Client: The target is glycine cleavage system H protein from Paenibacillaceae.

Target sequence: MEIVQEYKYSEGHIWVRIDGNRATIGLTDFAQEEFGIIVFIELPEVGEKLTAGEPLGSMESVKTVTELYAPLSGQVLDINRELGSNPGLINMSPYHKGWILTMALEDPSELDGLWDAARYEQTYAHE

Starting minibinder: GLSVAEEIEKFLDSLGKLPKPTKEYLKSKFKEYDDNPEFQKTFEENKDVLSAEDLIEKMMLFILQQ

Co-folded model of the target and the binder:
């Protein structure tokens, strides 16, 4: 399992990089490997408000569709526009080219609910 | 006869459950690689062995690895 030690993680498999009052988010390496080849992703619009624990969008393989859940509440600042034509970037480069969106944090106290890399790894790589 | 991309499109159309934008995305990607000999070989080796869903996923994996 590839992991970035400096990131925070949600139970819903979203990695979070914190930069001051902003966050960048994406799908973990573990989750993309378990889900399969992503052929479609539905993203929010710039300016849309996200609520922690609620859906922010969805992704699809040829076999299944799943919702992506917001790890934090706040406003979308930017989206990765390459994912519209190349959603497989999430499979090939989950922590770098496969980033999904950046957002402004509405409630920094929500960071306390995120997991560090060790806890995420222990929870899902345990077998 | 049909090209590899045209044969794959028949599998895509048979799946029924994929949204139209997703089908159009897949058709466009497969058409891009239709003249690639290794793409053609991968399809021919697997089309009679894999389910439609597994075949399509295998062909997408080939494309992503290019």

Consultant: All structures and outcomes here are computed predictions, untested by experiment.

Client: The first candidate changes the binder by T22F and L64M. What happens?

Consultant: It ranks worse, so the start remains the parent. In helix 2, binder T22 rests on target V39 and F40 and hydrogen-bonds to E60. In helix 4, binder L64 meets target I37, G88 and M92. The candidate cannot be placed reliably; crowding by the new ring is plausible, but either change could be responsible.

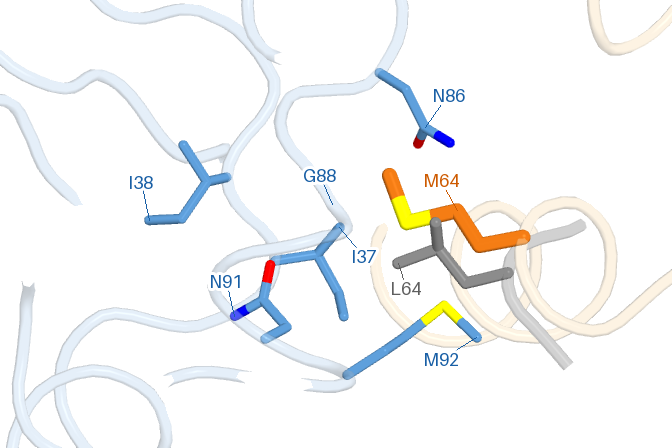
L64M beside target I37, G88 and M92, with the old side chain gray, the new one orange and target residues blue. Only one of the repeated predictions is pictured each time, with dashes for its possible hydrogen bonds; some don't hold up in repeat predictions, and the text doesn't count them.

Client: What about T22A with T42I?

Consultant: The modelled interface improves, and both changes carry forward. Binder A22 retains only target V39, while the binder's P21, E53 and M60 gain contacts with target F40, V62 and I37, respectively. A smaller side chain may let its neighbours settle closer, offsetting the lost hydrogen bond. Binder position 42, in helix 3, has no lasting target contact, though it could contribute indirectly.

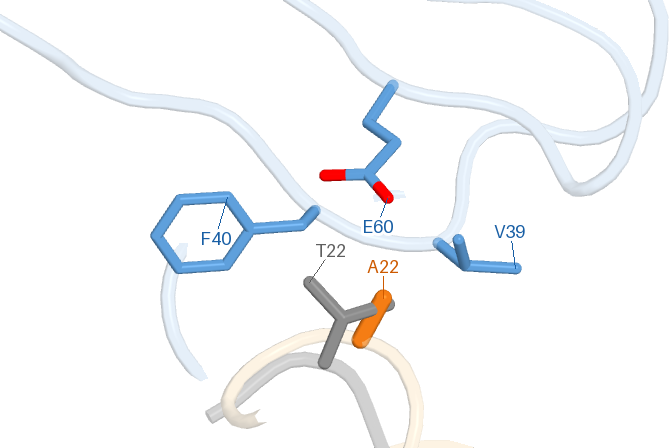
T22A with target V39, F40 and E60.

Client: And Y25K with E53M?

Consultant: That ranks far worse, and neither is kept. Binder Y25, in helix 2, lies against target V39 and P87; binder E53, in helix 4, against target V62 and K63. No dependable arrangement emerges. Lysine may be a poor substitute for a flat ring on valine and proline.

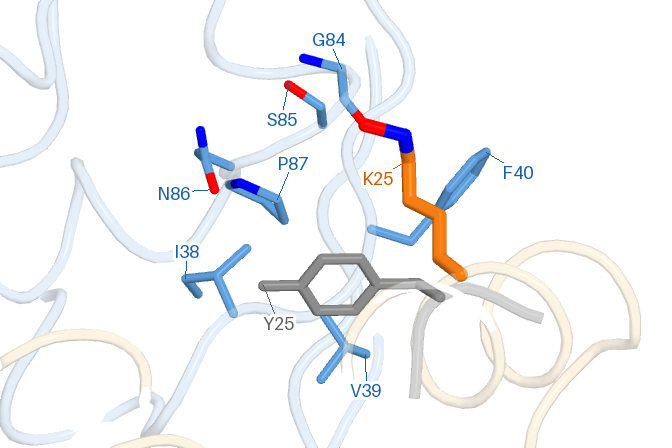
Y25K near target V39, F40 and P87.

Client: How do L18A and Q65K fare?

Consultant: The modelled interface deteriorates, so the parent stays. The binder's loop residue L18 touches target V62, which alanine no longer reaches. Binder position 65, in helix 4, only grazes target M92 either way, making the lost hydrophobic contact the likelier cause.

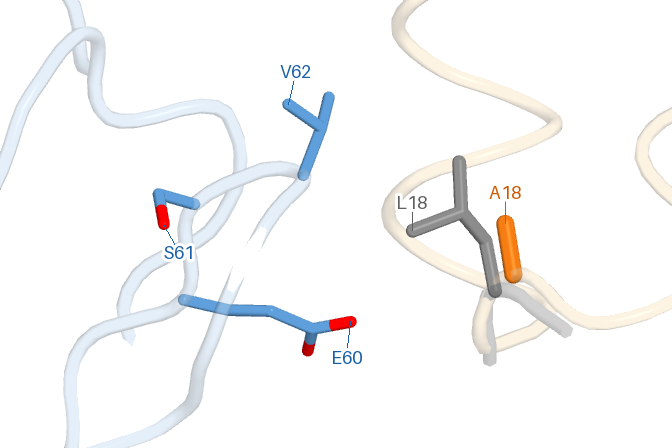
L18A beside target E60, S61 and V62.

Client: What of M60Y and Q65H?

Consultant: They rank far worse and are dropped. In the parent's helix 4, M60 leans on target I37, while binder Q65 just brushes target M92. Tyrosine may be too bulky and rigid to replace flexible methionine, but the candidate's placement is too uncertain to tell.

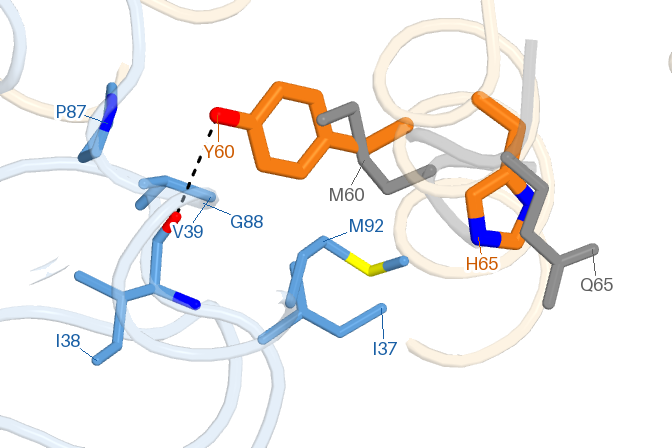
M60Y and Q65H with target I37, G88 and M92.

Client: Suppose the changes are L12I and L64F.

Consultant: This candidate ranks better and becomes the parent. Binder F64 keeps leucine's contacts with target I37, G88 and M92 and adds N91, suggesting the ring covers this patch more fully. Binder P19 gains target F40 and binder Y25 gains target S85 and N86, although binder E57 leaves target I37. Position 12, in the binder's helix 1, makes no steady contact, and its share is unknown.

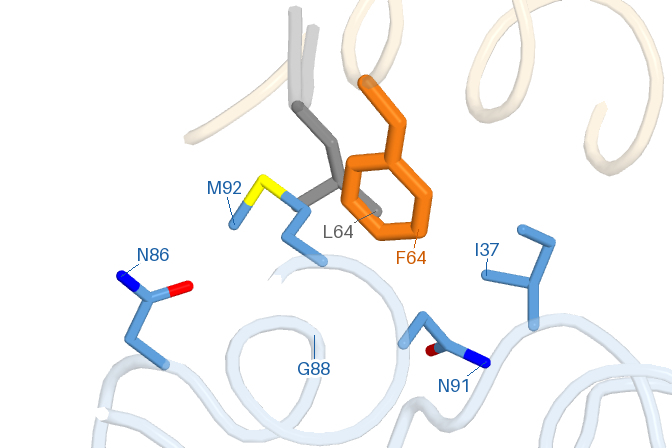
L64F among target I37, G88, N91 and M92.

Client: What do Y25F and I42L do?

Consultant: The modelled interface deteriorates sharply, and both are discarded. In the parent, Y25 hydrogen-bonds to the backbone of target G88. Phenylalanine lacks the hydroxyl, losing that bond and the contact with target N86 while keeping V39, S85 and P87. Other contacts shift, with binder A22 moving from target V39 to F40. Binder position 42 still makes no stable contact, so the hydroxyl probably matters.

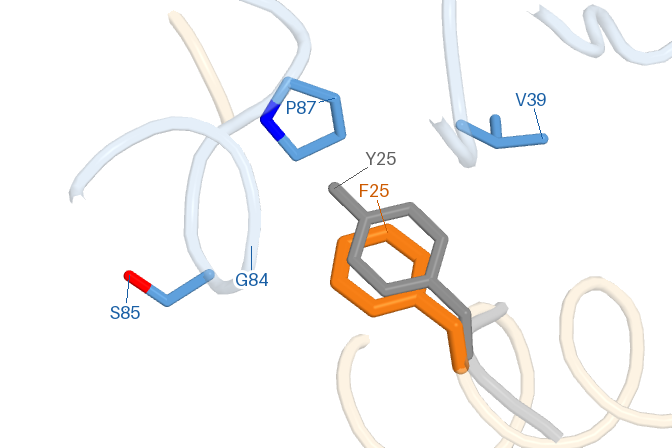
Y25F near target V39, S85 and P87, with the old binder laid onto the new pose.

Client: And L15V with E53Y?

Consultant: The pair ranks far worse, leaving the parent in place. Binder Y53 still touches target V62 and K63, but binder D54 and E57 both lose their salt bridges to that lysine. The large ring may disturb the charge pairing. Neither residue at binder loop position 15 consistently reaches the target.

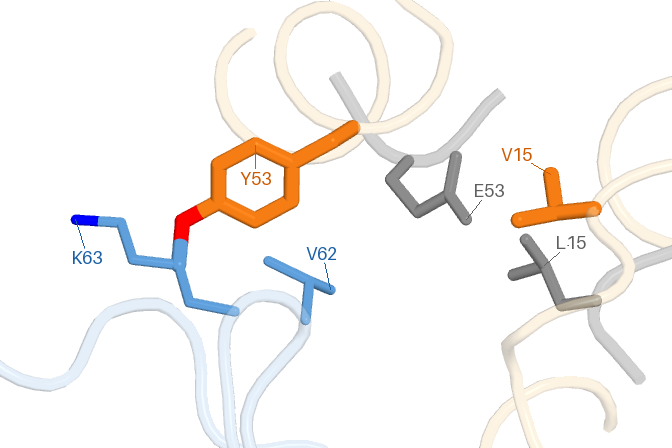
E53Y and L15V with target V62 and K63.

Client: How about L26M and L61P?

Consultant: The ranking is far worse, so neither survives. The parent's L26, in helix 2, contacts target V39, and its L61, in helix 4, contacts target I37. The candidate has no trustworthy placement. Proline cannot donate a backbone hydrogen bond and may distort helix 4, so methionine cannot be judged separately.

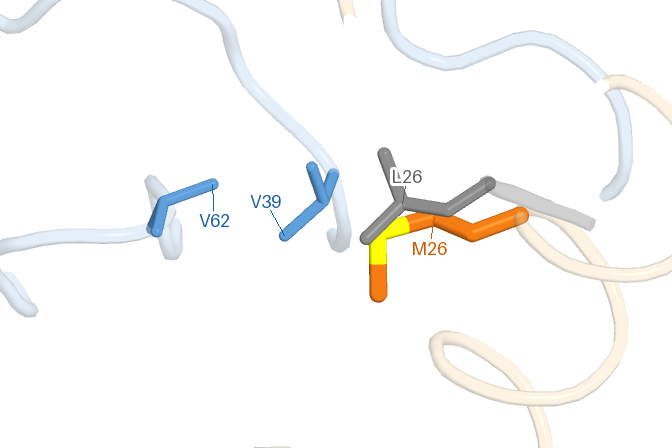
L26M beside target V39 and V62.

Client: What comes of P19F with Y25R?

Consultant: The modelled interface deteriorates greatly, and the parent stands. The binder's loop residue P19 sits against target F40 and E60, while its Y25 supplies ring contacts and the bond to target G88. The new contacts are unresolved, but losing either proline's rigidity or tyrosine's fit could explain the result.

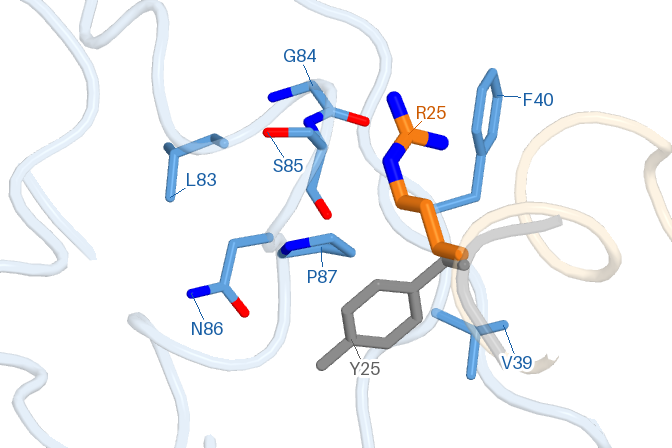
Y25R near target V39, N86 and P87, with the variant laid onto the earlier design's pose.

Client: What about I8L and E53A?

Consultant: Together they rank better, giving a new parent. Binder A53 keeps target K63 but gives up V62, which binder L15 now reaches; binder Y25 loses target S85. Alanine favors helices and may ease crowding near the salt bridges. Binder position 8, in helix 1, has no persistent target contact, but could alter internal packing.

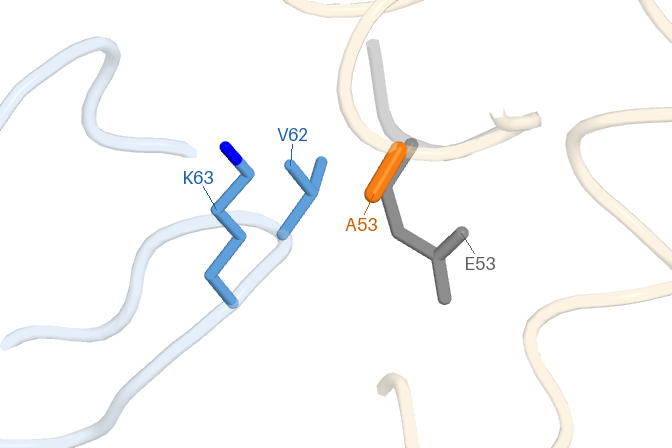
E53A beside target V62 and K63.

Client: And K17I with A53I?

Consultant: This ranks far worse and is set aside. Binder I53 loses alanine's contact with target K63 and only skims V62. Binder loop position 17 goes from grazing target E60 to grazing K63. The binder's L15, P19 and Y25 lose target V62, F40 and N86, respectively, though its L26 gains V62. Branched isoleucine may shift how the binder sits.

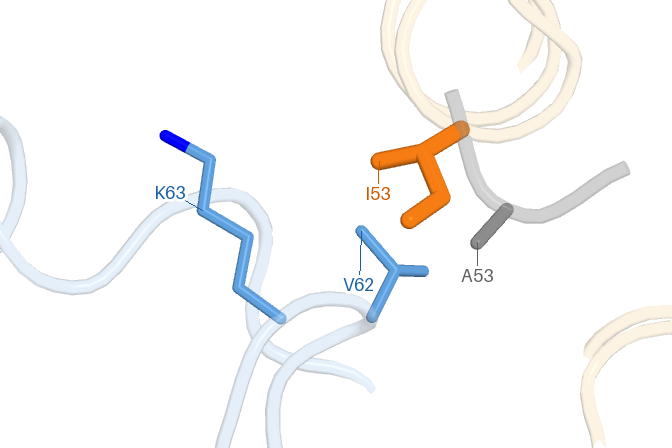
A53I with target V62 and K63.

Client: How does P19F do alongside Y25K?

Consultant: The modelled interface deteriorates severely, so neither is adopted. Binder F19 keeps target E60, adding a backbone hydrogen bond, but loses F40. Binder K25 trades target V39, N86, P87 and the G88 bond for F40 and a bond to the G84 backbone. Binder A53 and E57 stop packing against target K63. The new hydrogen bonds apparently cannot replace the old fit.

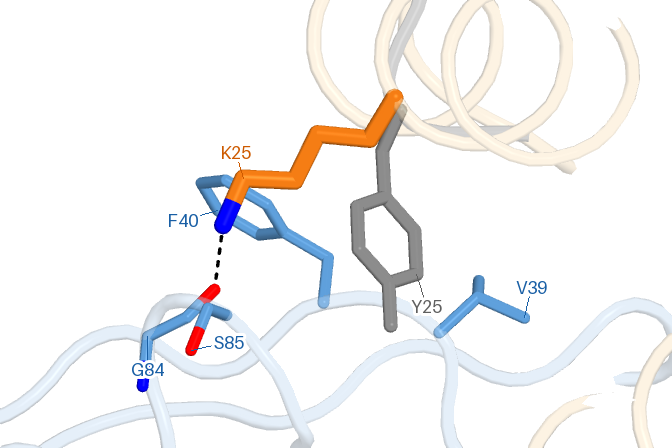
Y25K near target V39, F40 and G84, with the old binder laid onto the new pose.

Client: What about L26I and A53N?

Consultant: They rank far worse than the parent, which is retained. There, binder L26 meets target V39 and binder A53 meets target K63; the candidate's contacts cannot be assigned reliably. Both replacements favor helices less than the residues they displace, which may contribute.

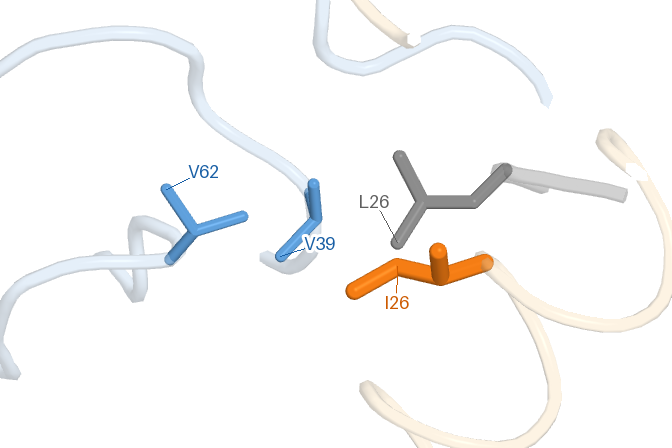
L26I beside target V39 and V62.

Client: And I56R with E57D?

Consultant: The modelled interface deteriorates steeply, and both are rejected. In helix 4, binder I56 lightly touches target V62, while binder E57 lies along V62 and forms a salt bridge with target K63. Without a clear pose, explanations are tentative: aspartate keeps the charge but shortens the reach, and arginine brings positive charge near the target's lysine.

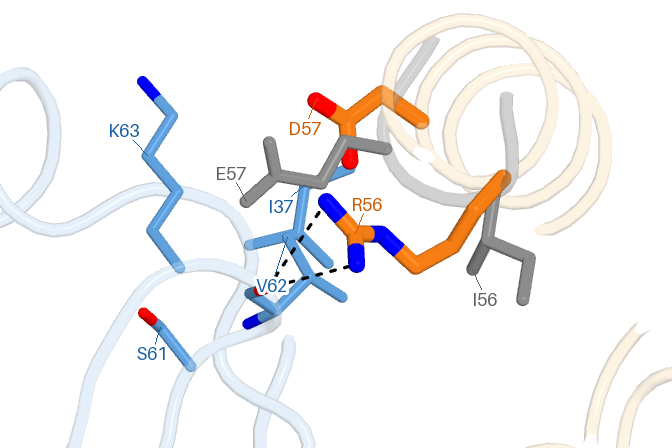
E57D and I56R with target I37, V62 and K63.

Client: What happens with Y25H and E57A?

Consultant: The candidate ranks far worse, so nothing carries forward. Alanine cannot form binder E57's salt bridge with target K63, and histidine probably falls short of the target G88 backbone that tyrosine reaches. No convincing placement is available to distinguish these effects.

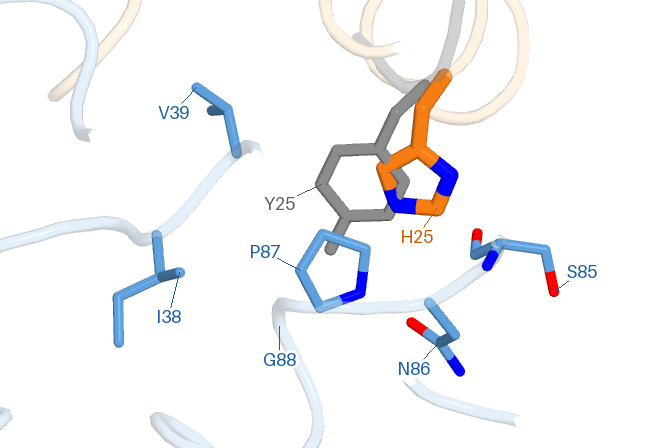
Y25H near target V39, P87 and G88, with the variant laid onto the earlier design's pose.

Client: And Y25H paired with F64H?

Consultant: That also ranks far worse, and the parent holds. Its Y25 and F64 together cover target I37, V39, N86 through G88, N91 and M92. Smaller, more polar histidines may cover this surface poorly, though where they would sit is uncertain.

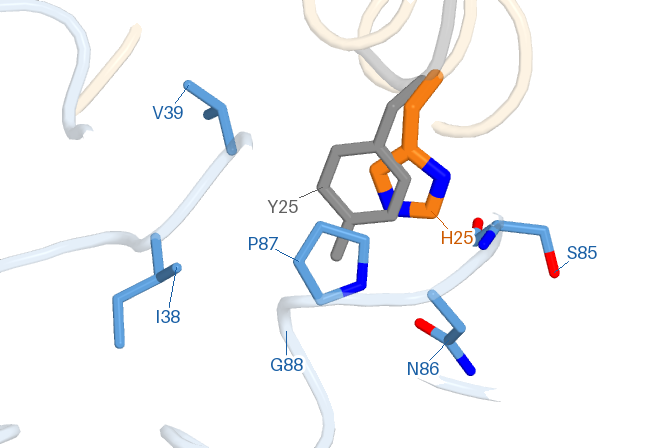
Y25H beside target N86, P87 and G88, with the variant overlaid on the earlier design's pose.

Client: What do A53E and F64L give?

Consultant: The modelled interface deteriorates greatly, and neither reversion is kept. Binder position 53 touches target K63 either way. Binder L64 loses target N91, and binder Y25 loses target N86 and its bond to G88. Phenylalanine may therefore help seat the tyrosine, although the glutamate could share the blame.

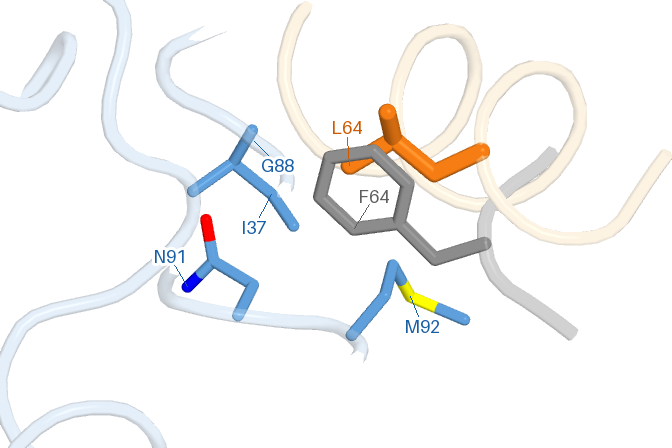
F64L among target I37, G88, N91 and M92.

Client: Which design is best overall?

Consultant: The one carrying I8L, L12I, T22A, T42I, E53A and L64F. It ranks far better than the start, with a confidently predicted interface.

Its sequence: GLSVAEELEKFIDSLGKLPKPAKEYLKSKFKEYDDNPEFQKIFEENKDVLSAADLIEKMMLFIFQQ

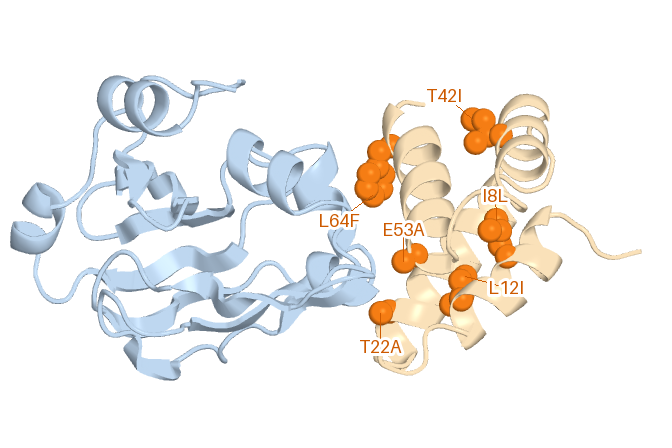
The final complex, with the target pale blue, the binder pale orange and side chains that differ from the start as orange spheres.

Client: So what does this target want from a binder?

Consultant: The predictions favor two aromatic residues on the binder: Y25, covering target V39, N86 and P87 and hydrogen-bonding to the G88 backbone, and F64, spanning target I37, G88, N91 and M92. They also favor acidic binder residues, D54 and E57, paired with target K63, and small alanines at binder positions 22 and 53.

Nonpolar binder side chains complete the modelled interface: L15 and L18 on target V62, P19 and P21 on target F40, L26 on target V39, and M60 and L61 on target I37.

The predictions discourage replacing binder Y25, shortening its L18 or E57, adding bulk at 22, 53 or 60, and putting proline in helix 4. Because the changes come in pairs, each single-position preference remains an inference.